Thioredoxin is a small redox protein that exchanges disulfide bonds with other proteins, and the target here is one from Verrucomicrobiota. The site in question covers its WCGPC active-site motif and the loops alongside. The binder is an antibody Fv, with VH and VL each numbered sequentially rather than by an antibody scheme.

The target sequence: MNESTASVKHIAQGEFPVEVTQAAGPSAVDFYATWCGPCRVLSPMLDKLAEPLAGKIKFFKVNVDESPALAQNFQIQAIPTVLLFKDGKLVDRITGLPAEADLKARLEALAAGK

The starting design: VH: EVQLVQSGAEVKKPGESLNISCKASGYTSTNSWSAWVRQLPGKGLEWMGIIDPEHSEARYSPSFQGQVTISADKSISTAYLQWRSLKASDSAVYYCARFFFTLAIIVLWGRGTLVTVSS VL: QSVLTQPPSVSGAPGQRVTISCAGSSSNIGDENSVYWYQQLPGTAPKLLIYGDKRRASGVPDRFSGSKSGTSASLAITGLQAEDEADYYCQSTDFDDDIEEVFGTGTKVTVL

This is the structural model for those sequences.
């Protein structure tokens, strides 16, 4: 089961290349852990923001305890961290729990190709 | 290195107010949440509440709701636990615990603040 | 009211294995909850041993291990040593009615 909702899909180490770094278009990836309080606040915020952006941005989540090498490869040192990709390239990094309006603005910029 | 420094021991009388503090020395820019934990003499640990200073919203254990105020000053990396009116039953050690949401430091504990309330 | 239940005490001889149970409910120990374990040596502040159910904190010897099954968690200490004589607490988040952080009732480990 790779998704908690229809909008944000849970992926792990093996799925990441096909879904994100080898894929065209924009993606947002939430790196989290179950012991992380702010991660539990971010998750419903992302679910909410992902709904109007369905079809424009693909949304994923990665559990850093399940996929530690993936977290290491992207130098995830604090959680939550949301990485934004465009055509497989990392274009933005949001570390910590952002204000919802700030996260929304960054996701909308990603969708617009900025 | 990050360390938590709690304010010193307090000797108070019933009815008096008190504000004790917990400061992170060796400051980090990483988001963190501060919790307060009571330990009555000879008893276990009791969760009092936790605060995210970025959003200034404290969440309390039901037993402590309305009994204390938890606050934080982000600019000096300090959390506070405050009583308006102490009771003798508040005599305890009060620990702060700071949860860092990093893959290196998970939680650090202060050394505790002994509060003695007696007439 | 949310409670994590631990035995009041356990004991073992040096070199033995002891286990400390932490019994909860589906609202506080399960797939969506994470269990922490703390050691409190006499007269000192608690110290983190285990987070994320089974992850050892930095500097914690591998003779300490955590596990979780169903609505229970367990801390195991193998190769028991005199310095392991302390109180041990589990902790989790309870999602029943309101979100609440809870400690276990505590277990005193005695080294015989």
């Amino acid at each position: 089961m790779n998704e908690s909702t229809a909008s944000v899909k849970h992926i792990a180490q093996g799925e990441f290349p096909v879904e994100v770094t080898q894929a065209a278009g924009p993606s947002a990836v939430d790196f989290y852990a179950t012991w992380c309080g702010p991660c539990r606040v971010l998750s419903p915020m992302l679910d909410k923001l992902a709904e109007p952006l369905a079809g424009k941005i693909k949304f994923f989540k990665v559990n850093v305890d399940e996929s530690p090498a993936l977290a290491q490869n992207f130098q995830i040192q604090a959680i939550p961290t949301v990485l934004l990709f465009k055509d497989g390239k990392l274009v933005d990094r949001i570390t910590g729990l952002p204000a919802e309006a700030d996260l929304k603005a960054r996701l909308e910029a990603l969708a617009a190709g900025k | 290195e990050v360390q938590l420094v709690q304010s010193g021991a307090e000797v108070k009388k019933p009815g008096e107010s008190l504000n004790i503090s917990c400061k992170a020395s060796g400051y980090t820019s990483t988001n963190s949440w501060s919790a307060w934990v009571r330990q009555l003499p000879g008893k276990g640990l009791e969760w009092m509440g936790i605060i995210d200073p970025e959003h200034s919203e404290a969440r309390y254990s039901p037993s402590f709701q309305g009994q204390v105020t938890i606050s934080a000053d982000k600019s000096i990396s300090t959390a506070y636990l405050q009583w308006r009116s102490l009771k003798a039953s508040d005599s305890a050690v009060y620990y702060c615990a700071r949860f860092f949401f990093t893959l290196a430091i998970i939680v650090l504990w202060g050394r505790g603040t002994l509060v003695t309330v007696s007439s | 009211q949310s409670v994590l239940t631990q035995p009041p005490s356990v004991s073992g001889a040096p070199g033995q294995r002891v286990t400390i149970s932490c019994a909860g409910s589906s609202s506080n120990i399960g797939d969506e909850n994470s269990v922490y374990w703390y050691q409190q040596l006499p007269g000192t502040a608690p110290k983190l041993l285990i987070y994320g159910d089974k992850r050892r904190a930095s500097g914690v010897p591998d003779r300490f291990s955590g596990s979780k099954s169903g609505t229970s968690a367990s801390l195991a200490i193998t190769g028991l040593q005199a310095e392991d004589e302390a109180d041990y607490y589990c902790q989790s988040t309870d999602f029943d009615d309101d979100i609440e952080e809870v400690f276990g009732t505590g277990t005193k480990v005695t080294v015989l």

On the target, W35 and C36 sit in a loop that leads into a helix bearing G37, P38 and R40. Neighboring loops supply D65 and the stretch from I76 to I79. At the outset, the binder's CDR-H3 lies along that stretch, while VL residues gather around target W35 and reach D65.

Every structure here is computed, and each verdict on binding is a prediction drawn from the modeled interface, not a measurement. Each variant is built on the best design so far, the incumbent, and compared with it.

## Methionine at VL 34

VL S34->M is predicted to diminish binding. The original serine, in CDR-L1, rests against target W35. With methionine there, the complex cannot be modeled with confidence, so there are no new contacts to read. One plausible inference is that the longer side chain crowds a tight spot. The starting design remains the incumbent.

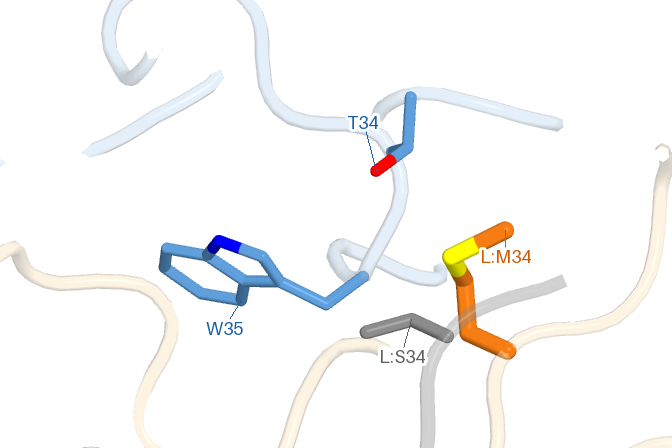
VL S34->M near target T34 and W35, with the old side chain in gray, the new one in orange and target residues in blue. In every panel, a dashed line is a polar contact in that particular model; the text goes by what most predictions agree on, which may be fewer bonds.

## Alanine at VH 101

VH F101->A is expected to hurt badly. This CDR-H3 phenylalanine covers target C36, G37 and P38, and its backbone hydrogen-bonds to that of target I79. The alanine variant yields no reliable pose and is dropped. Alanine can still make backbone hydrogen bonds, so the likelier problem is the loss of a broad nonpolar ring over the active-site motif.

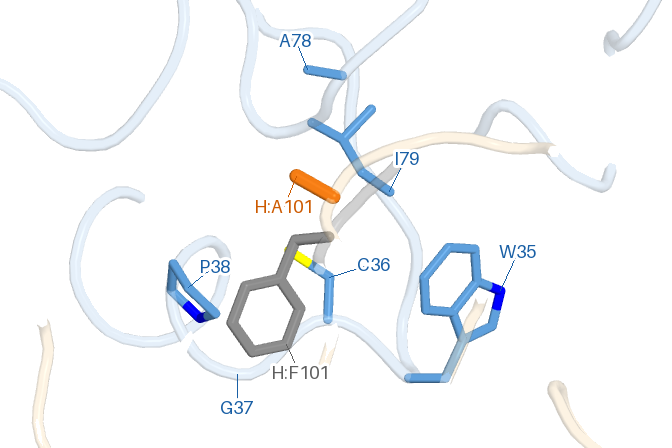
VH F101->A beside target W35, C36, G37, P38, A78 and I79.

## Glycine at VL 34

Changing VL S34->G is predicted to boost binding. The serine's contact with target W35 gives way to a backbone-to-backbone hydrogen bond with target T34. Over in CDR-L3, VL T93 now touches and hydrogen-bonds to target R40.

Glycine has no side chain and can adopt backbone angles that other residues resist, which may let the loop settle closer to the target. This variant becomes the incumbent.

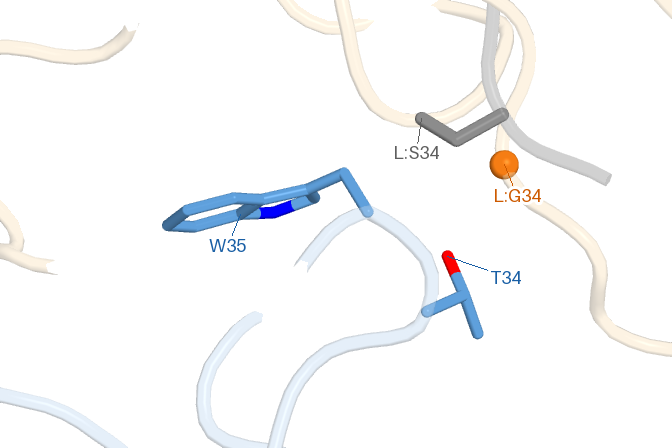
VL S34->G next to target T34 and W35.

## Glycine and proline in VH

The pair VH N31->G/T102->P is expected to hurt substantially. In the incumbent, VH N31 only grazes target G96, and VH T102 brushes target W35, Q77 and A78. The variant has no trustworthy pose.

Such light contacts explain little. Proline could distort CDR-H3 between VH F101 and L103, which both hydrogen-bond to the target backbone, or glycine could loosen CDR-H1. The effects cannot be separated, and neither edit is kept.

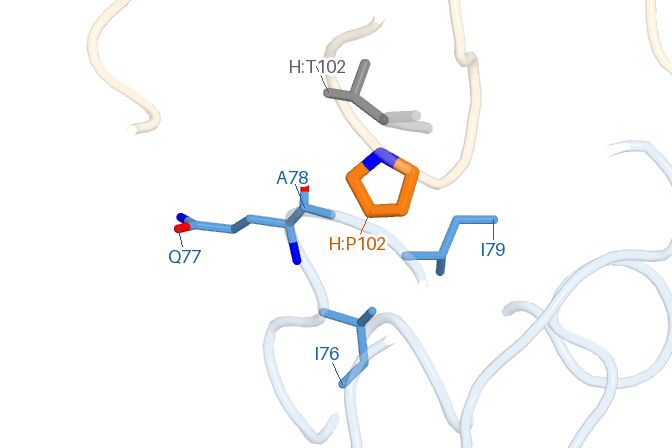
VH T102->P alongside target I76, Q77, A78 and I79.

## Glutamate at VH 33

With VH W33->E, the prediction is diminished binding. The CDR-H1 tryptophan lies across target G37 and P38, whereas glutamate reaches only P38. This start of the helix offers a largely nonpolar surface, which probably suits a flat ring better than a smaller, charged side chain. Tryptophan stays.

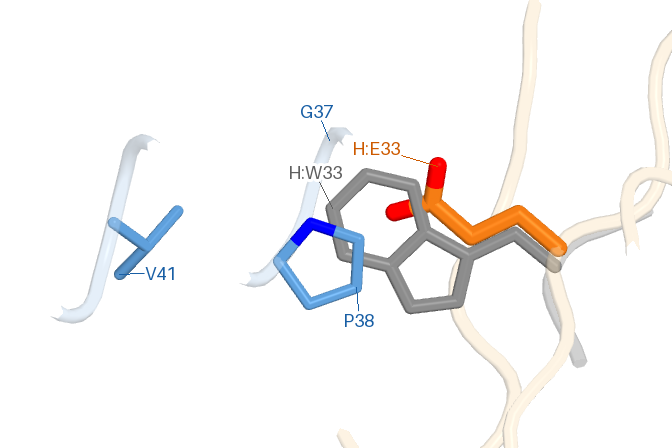
VH W33->E facing target G37, P38 and V41.

## Methionine at VH 53

VH P53->M is predicted to boost binding by a large margin. Neither residue at this CDR-H2 position makes steady contact with the target, and the changes appear in CDR-H3. VH L103 leaves target W35 for target V64 and I76, while VH I105 replaces VH I106 against W35.

The effect therefore looks indirect. Replacing a rigid proline may alter how the loops support one another, though the contacts do not show how. The new incumbent carries VH M53 and VL G34.

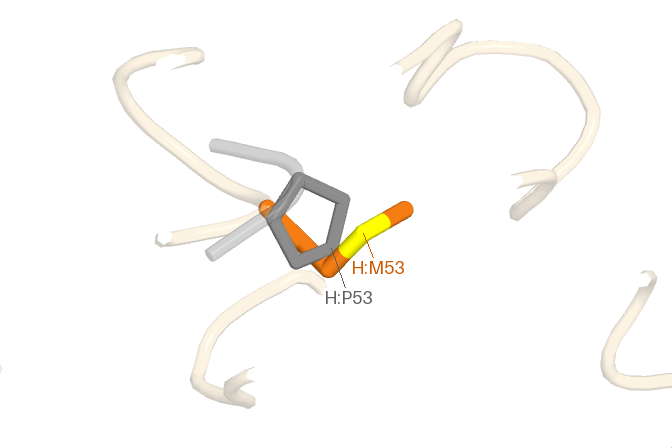
VH P53->M, with no target residue near enough to be drawn.

## Proline at VH 101, aspartate at VL 34

Together, VH F101->P / VL G34->D are expected to hurt severely. Beforehand, VH F101 nestles against target W35, C36, P38 and I79, with its backbone bonded to I79, and VL G34 bonds to the backbone of target T34. Afterward, the pose is too uncertain to interpret.

Either edit could be responsible. Proline removes both the aromatic ring and the backbone NH, while aspartate adds bulk and charge where glycine had none. The incumbent stands.

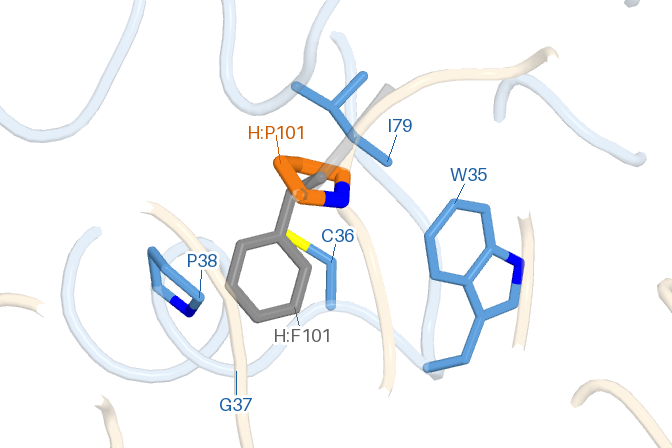
VH F101->P beside target W35, C36, G37, P38 and I79.

## Two methionines in CDR-H3

VH F101->M/L103->M is predicted to diminish binding sharply. The backbone hydrogen bonds to target I79 and Q77 both survive, but VH M101 misses target W35, and VH M103 keeps target V64 while trading I76 for Q77.

Elsewhere, VH I106 takes over from VH I105 at target W35, and VL T93 stops leaning on target R40. A new salt bridge from VL D31 to R40 and a contact from VL I99 to target V41 do not compensate. The pair is discarded, and it suggests that side-chain shape matters here beyond being hydrophobic, though neither edit can be blamed individually.

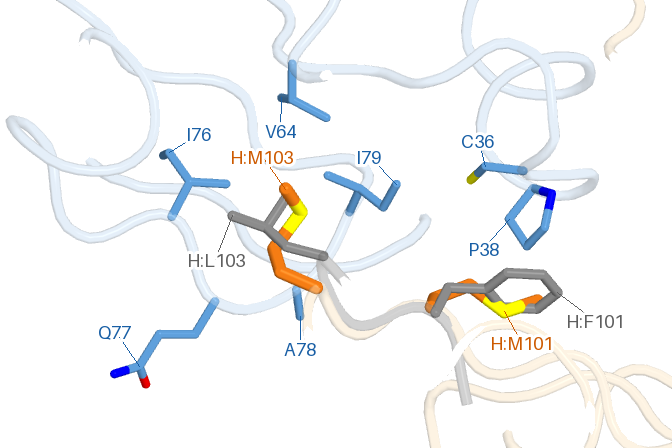
VH F101->M/L103->M among target C36, P38, V64, I76, Q77, A78 and I79.

## Proline at VH 104, glutamate at VL 31

The combination VH A104->P / VL D31->E is expected to help. VH 104 has no lasting target contact as either residue, and VL 31 only skims target T34 before and after. The visible gain belongs to VH L103, which adds target W35 and I79 to its contacts.

Proline may stiffen CDR-H3 in a shape that presents the neighboring leucine well, but the edits arrive together and neither can claim the credit. Both pass into the new incumbent.

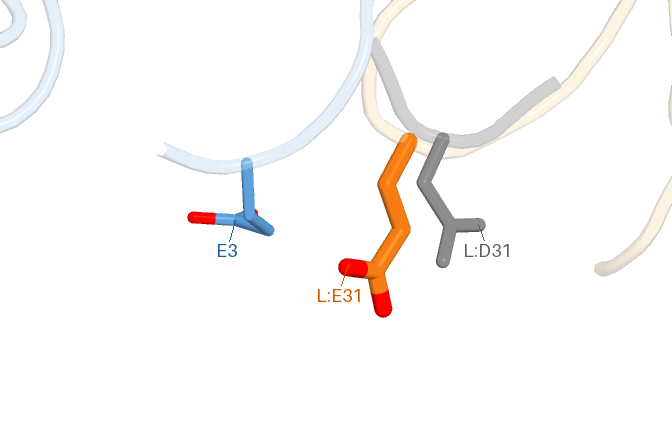
VL D31->E, shown with target E3.

## Aspartates at VH 32 and VL 31

VH S32->D / VL E31->D is predicted to leave binding about the same. VH 32 stays clear of the target, and restoring aspartate at VL 31 loses only a faint touch on target T34. VH N31 gains a hydrogen bond to the backbone of target I79, with no evident net benefit. Both edited positions seem peripheral, although opposing effects could cancel. The incumbent is retained.

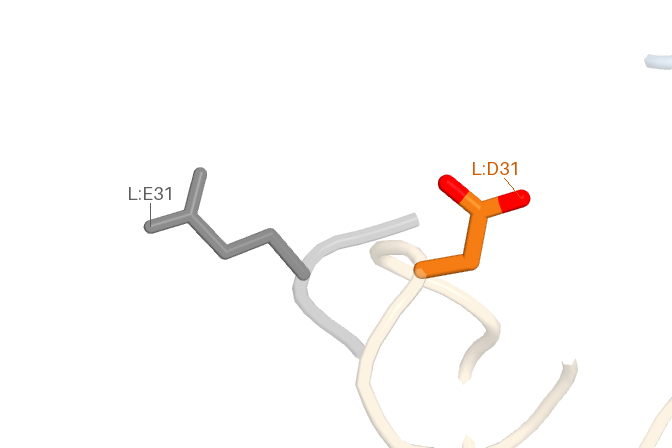
VL E31->D, with the old binder laid onto the new pose and no target residue close enough to draw.

## Phenylalanine at VL 55

Little change in binding is expected from VL R55->F. The CDR-L2 arginine lies against target D65, forming a salt bridge and a hydrogen bond to its backbone. Phenylalanine keeps only the close contact. Those polar interactions apparently add little, perhaps because water competes for them. With no gain on offer, arginine stays.

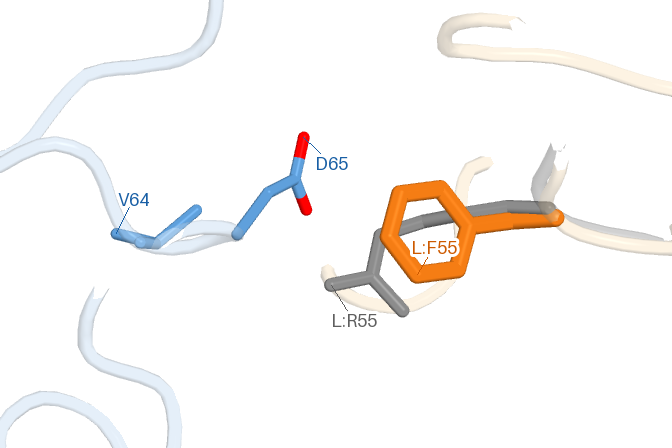
VL R55->F near target V64 and D65.

## Proline at VH 103, valine at VL 33

VH L103->P / VL N33->V is predicted to diminish binding. The leucine touches target W35, V64, I76 and I79 and makes a backbone hydrogen bond with Q77, while proline retains only W35. The VL edit merely gives up a glancing contact with target R40.

Proline's short ring and missing backbone NH make it the likelier cause, though it is not tested alone. Neither edit carries forward.

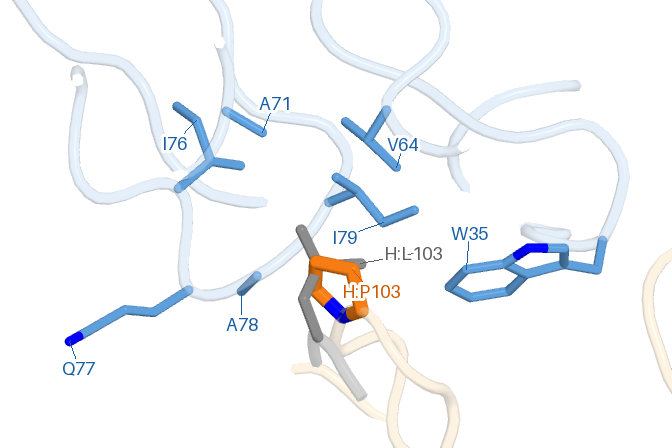
VH L103->P amid target W35, V64, A71, I76, Q77, A78 and I79.

## Leucine at VL 34

VL G34->L is expected to hurt a great deal. Leucine presses against target T34 and W35, but the backbone hydrogen bond to T34 disappears. VL Y36 also loses its packing against W35, VL R55 its bond to the D65 backbone, and VL T93 its hydrogen bond to target R40.

New contacts from VH N31 to target I79 and VL F95 to target G37 fall short of repairing this. As with methionine, bulk here seems to obstruct a close approach. Glycine remains.

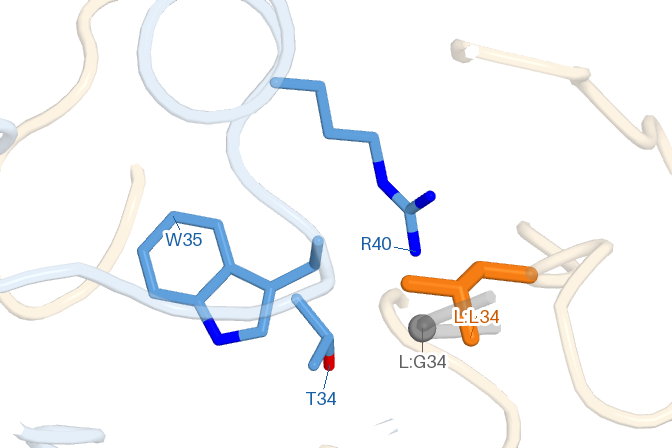
VL G34->L beside target T34, W35 and R40.

## Phenylalanine at VL 51

For VL Y51->F, predicted binding is essentially unchanged. This framework residue sits against target W35 with either ring, suggesting that the tyrosine hydroxyl is dispensable. The incumbent holds.

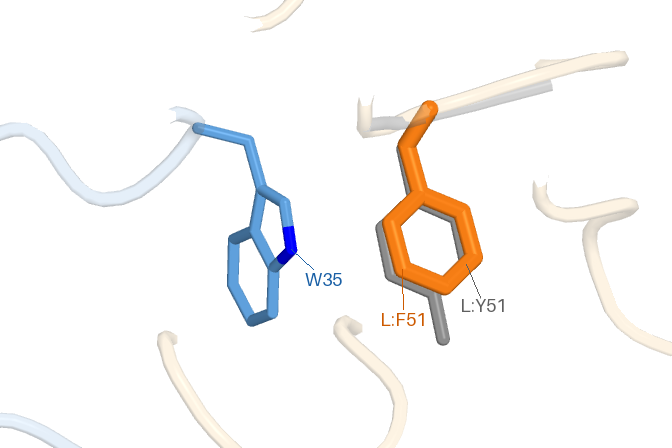
VL Y51->F against target W35.

## The resulting design

The best design overall carries VH P53->M/A104->P and VL D31->E/S34->G. It has a confidently modeled interface and is predicted to bind far better than the start.

Its sequence: VH: EVQLVQSGAEVKKPGESLNISCKASGYTSTNSWSAWVRQLPGKGLEWMGIIDMEHSEARYSPSFQGQVTISADKSISTAYLQWRSLKASDSAVYYCARFFFTLPIIVLWGRGTLVTVSS VL: QSVLTQPPSVSGAPGQRVTISCAGSSSNIGEENGVYWYQQLPGTAPKLLIYGDKRRASGVPDRFSGSKSGTSASLAITGLQAEDEADYYCQSTDFDDDIEEVFGTGTKVTVL

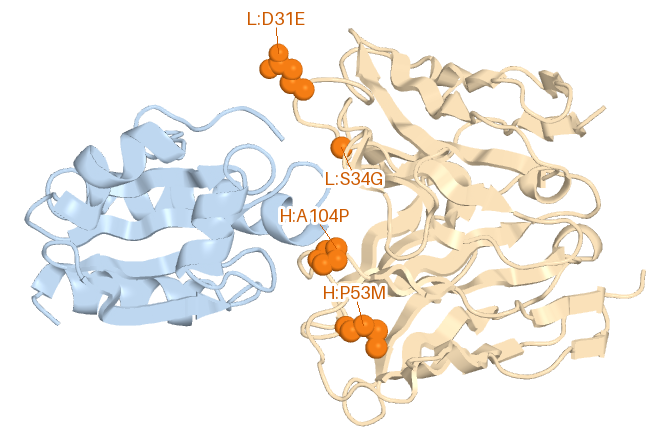
The final complex, with the target in pale blue, the binder in pale orange and side chains that differ from the start as orange spheres.

## What this thioredoxin wants from a binder

The predictions favor nonpolar cover over the active-site motif. That means tryptophan at VH 33 against target G37, P38 and V41, and phenylalanine at VH 101 against W35, C36 and P38. A branched leucine at VH 103 spans target W35, V64, I76 and I79, while the backbones of VH 101 and 103 bond to target I79 and Q77.

Target W35 is the hub, further enclosed by VH I105, VL Y36 and an aromatic ring at VL 51. Close by, glycine is favored at VL 34, where the backbone meets target T34. The salt bridge from VL 55 to target D65 appears optional. Positions without direct contact count too: methionine is favored at VH 53, and proline at VH 104 belongs to a favorable pair.

The models argue against bulk at VL 34, glutamate at VH 33 and shrinking VH 101. Variants with proline at VH 101, 102 or 103, or with methionine at both 101 and 103, also fare poorly, although each involves a pair of edits.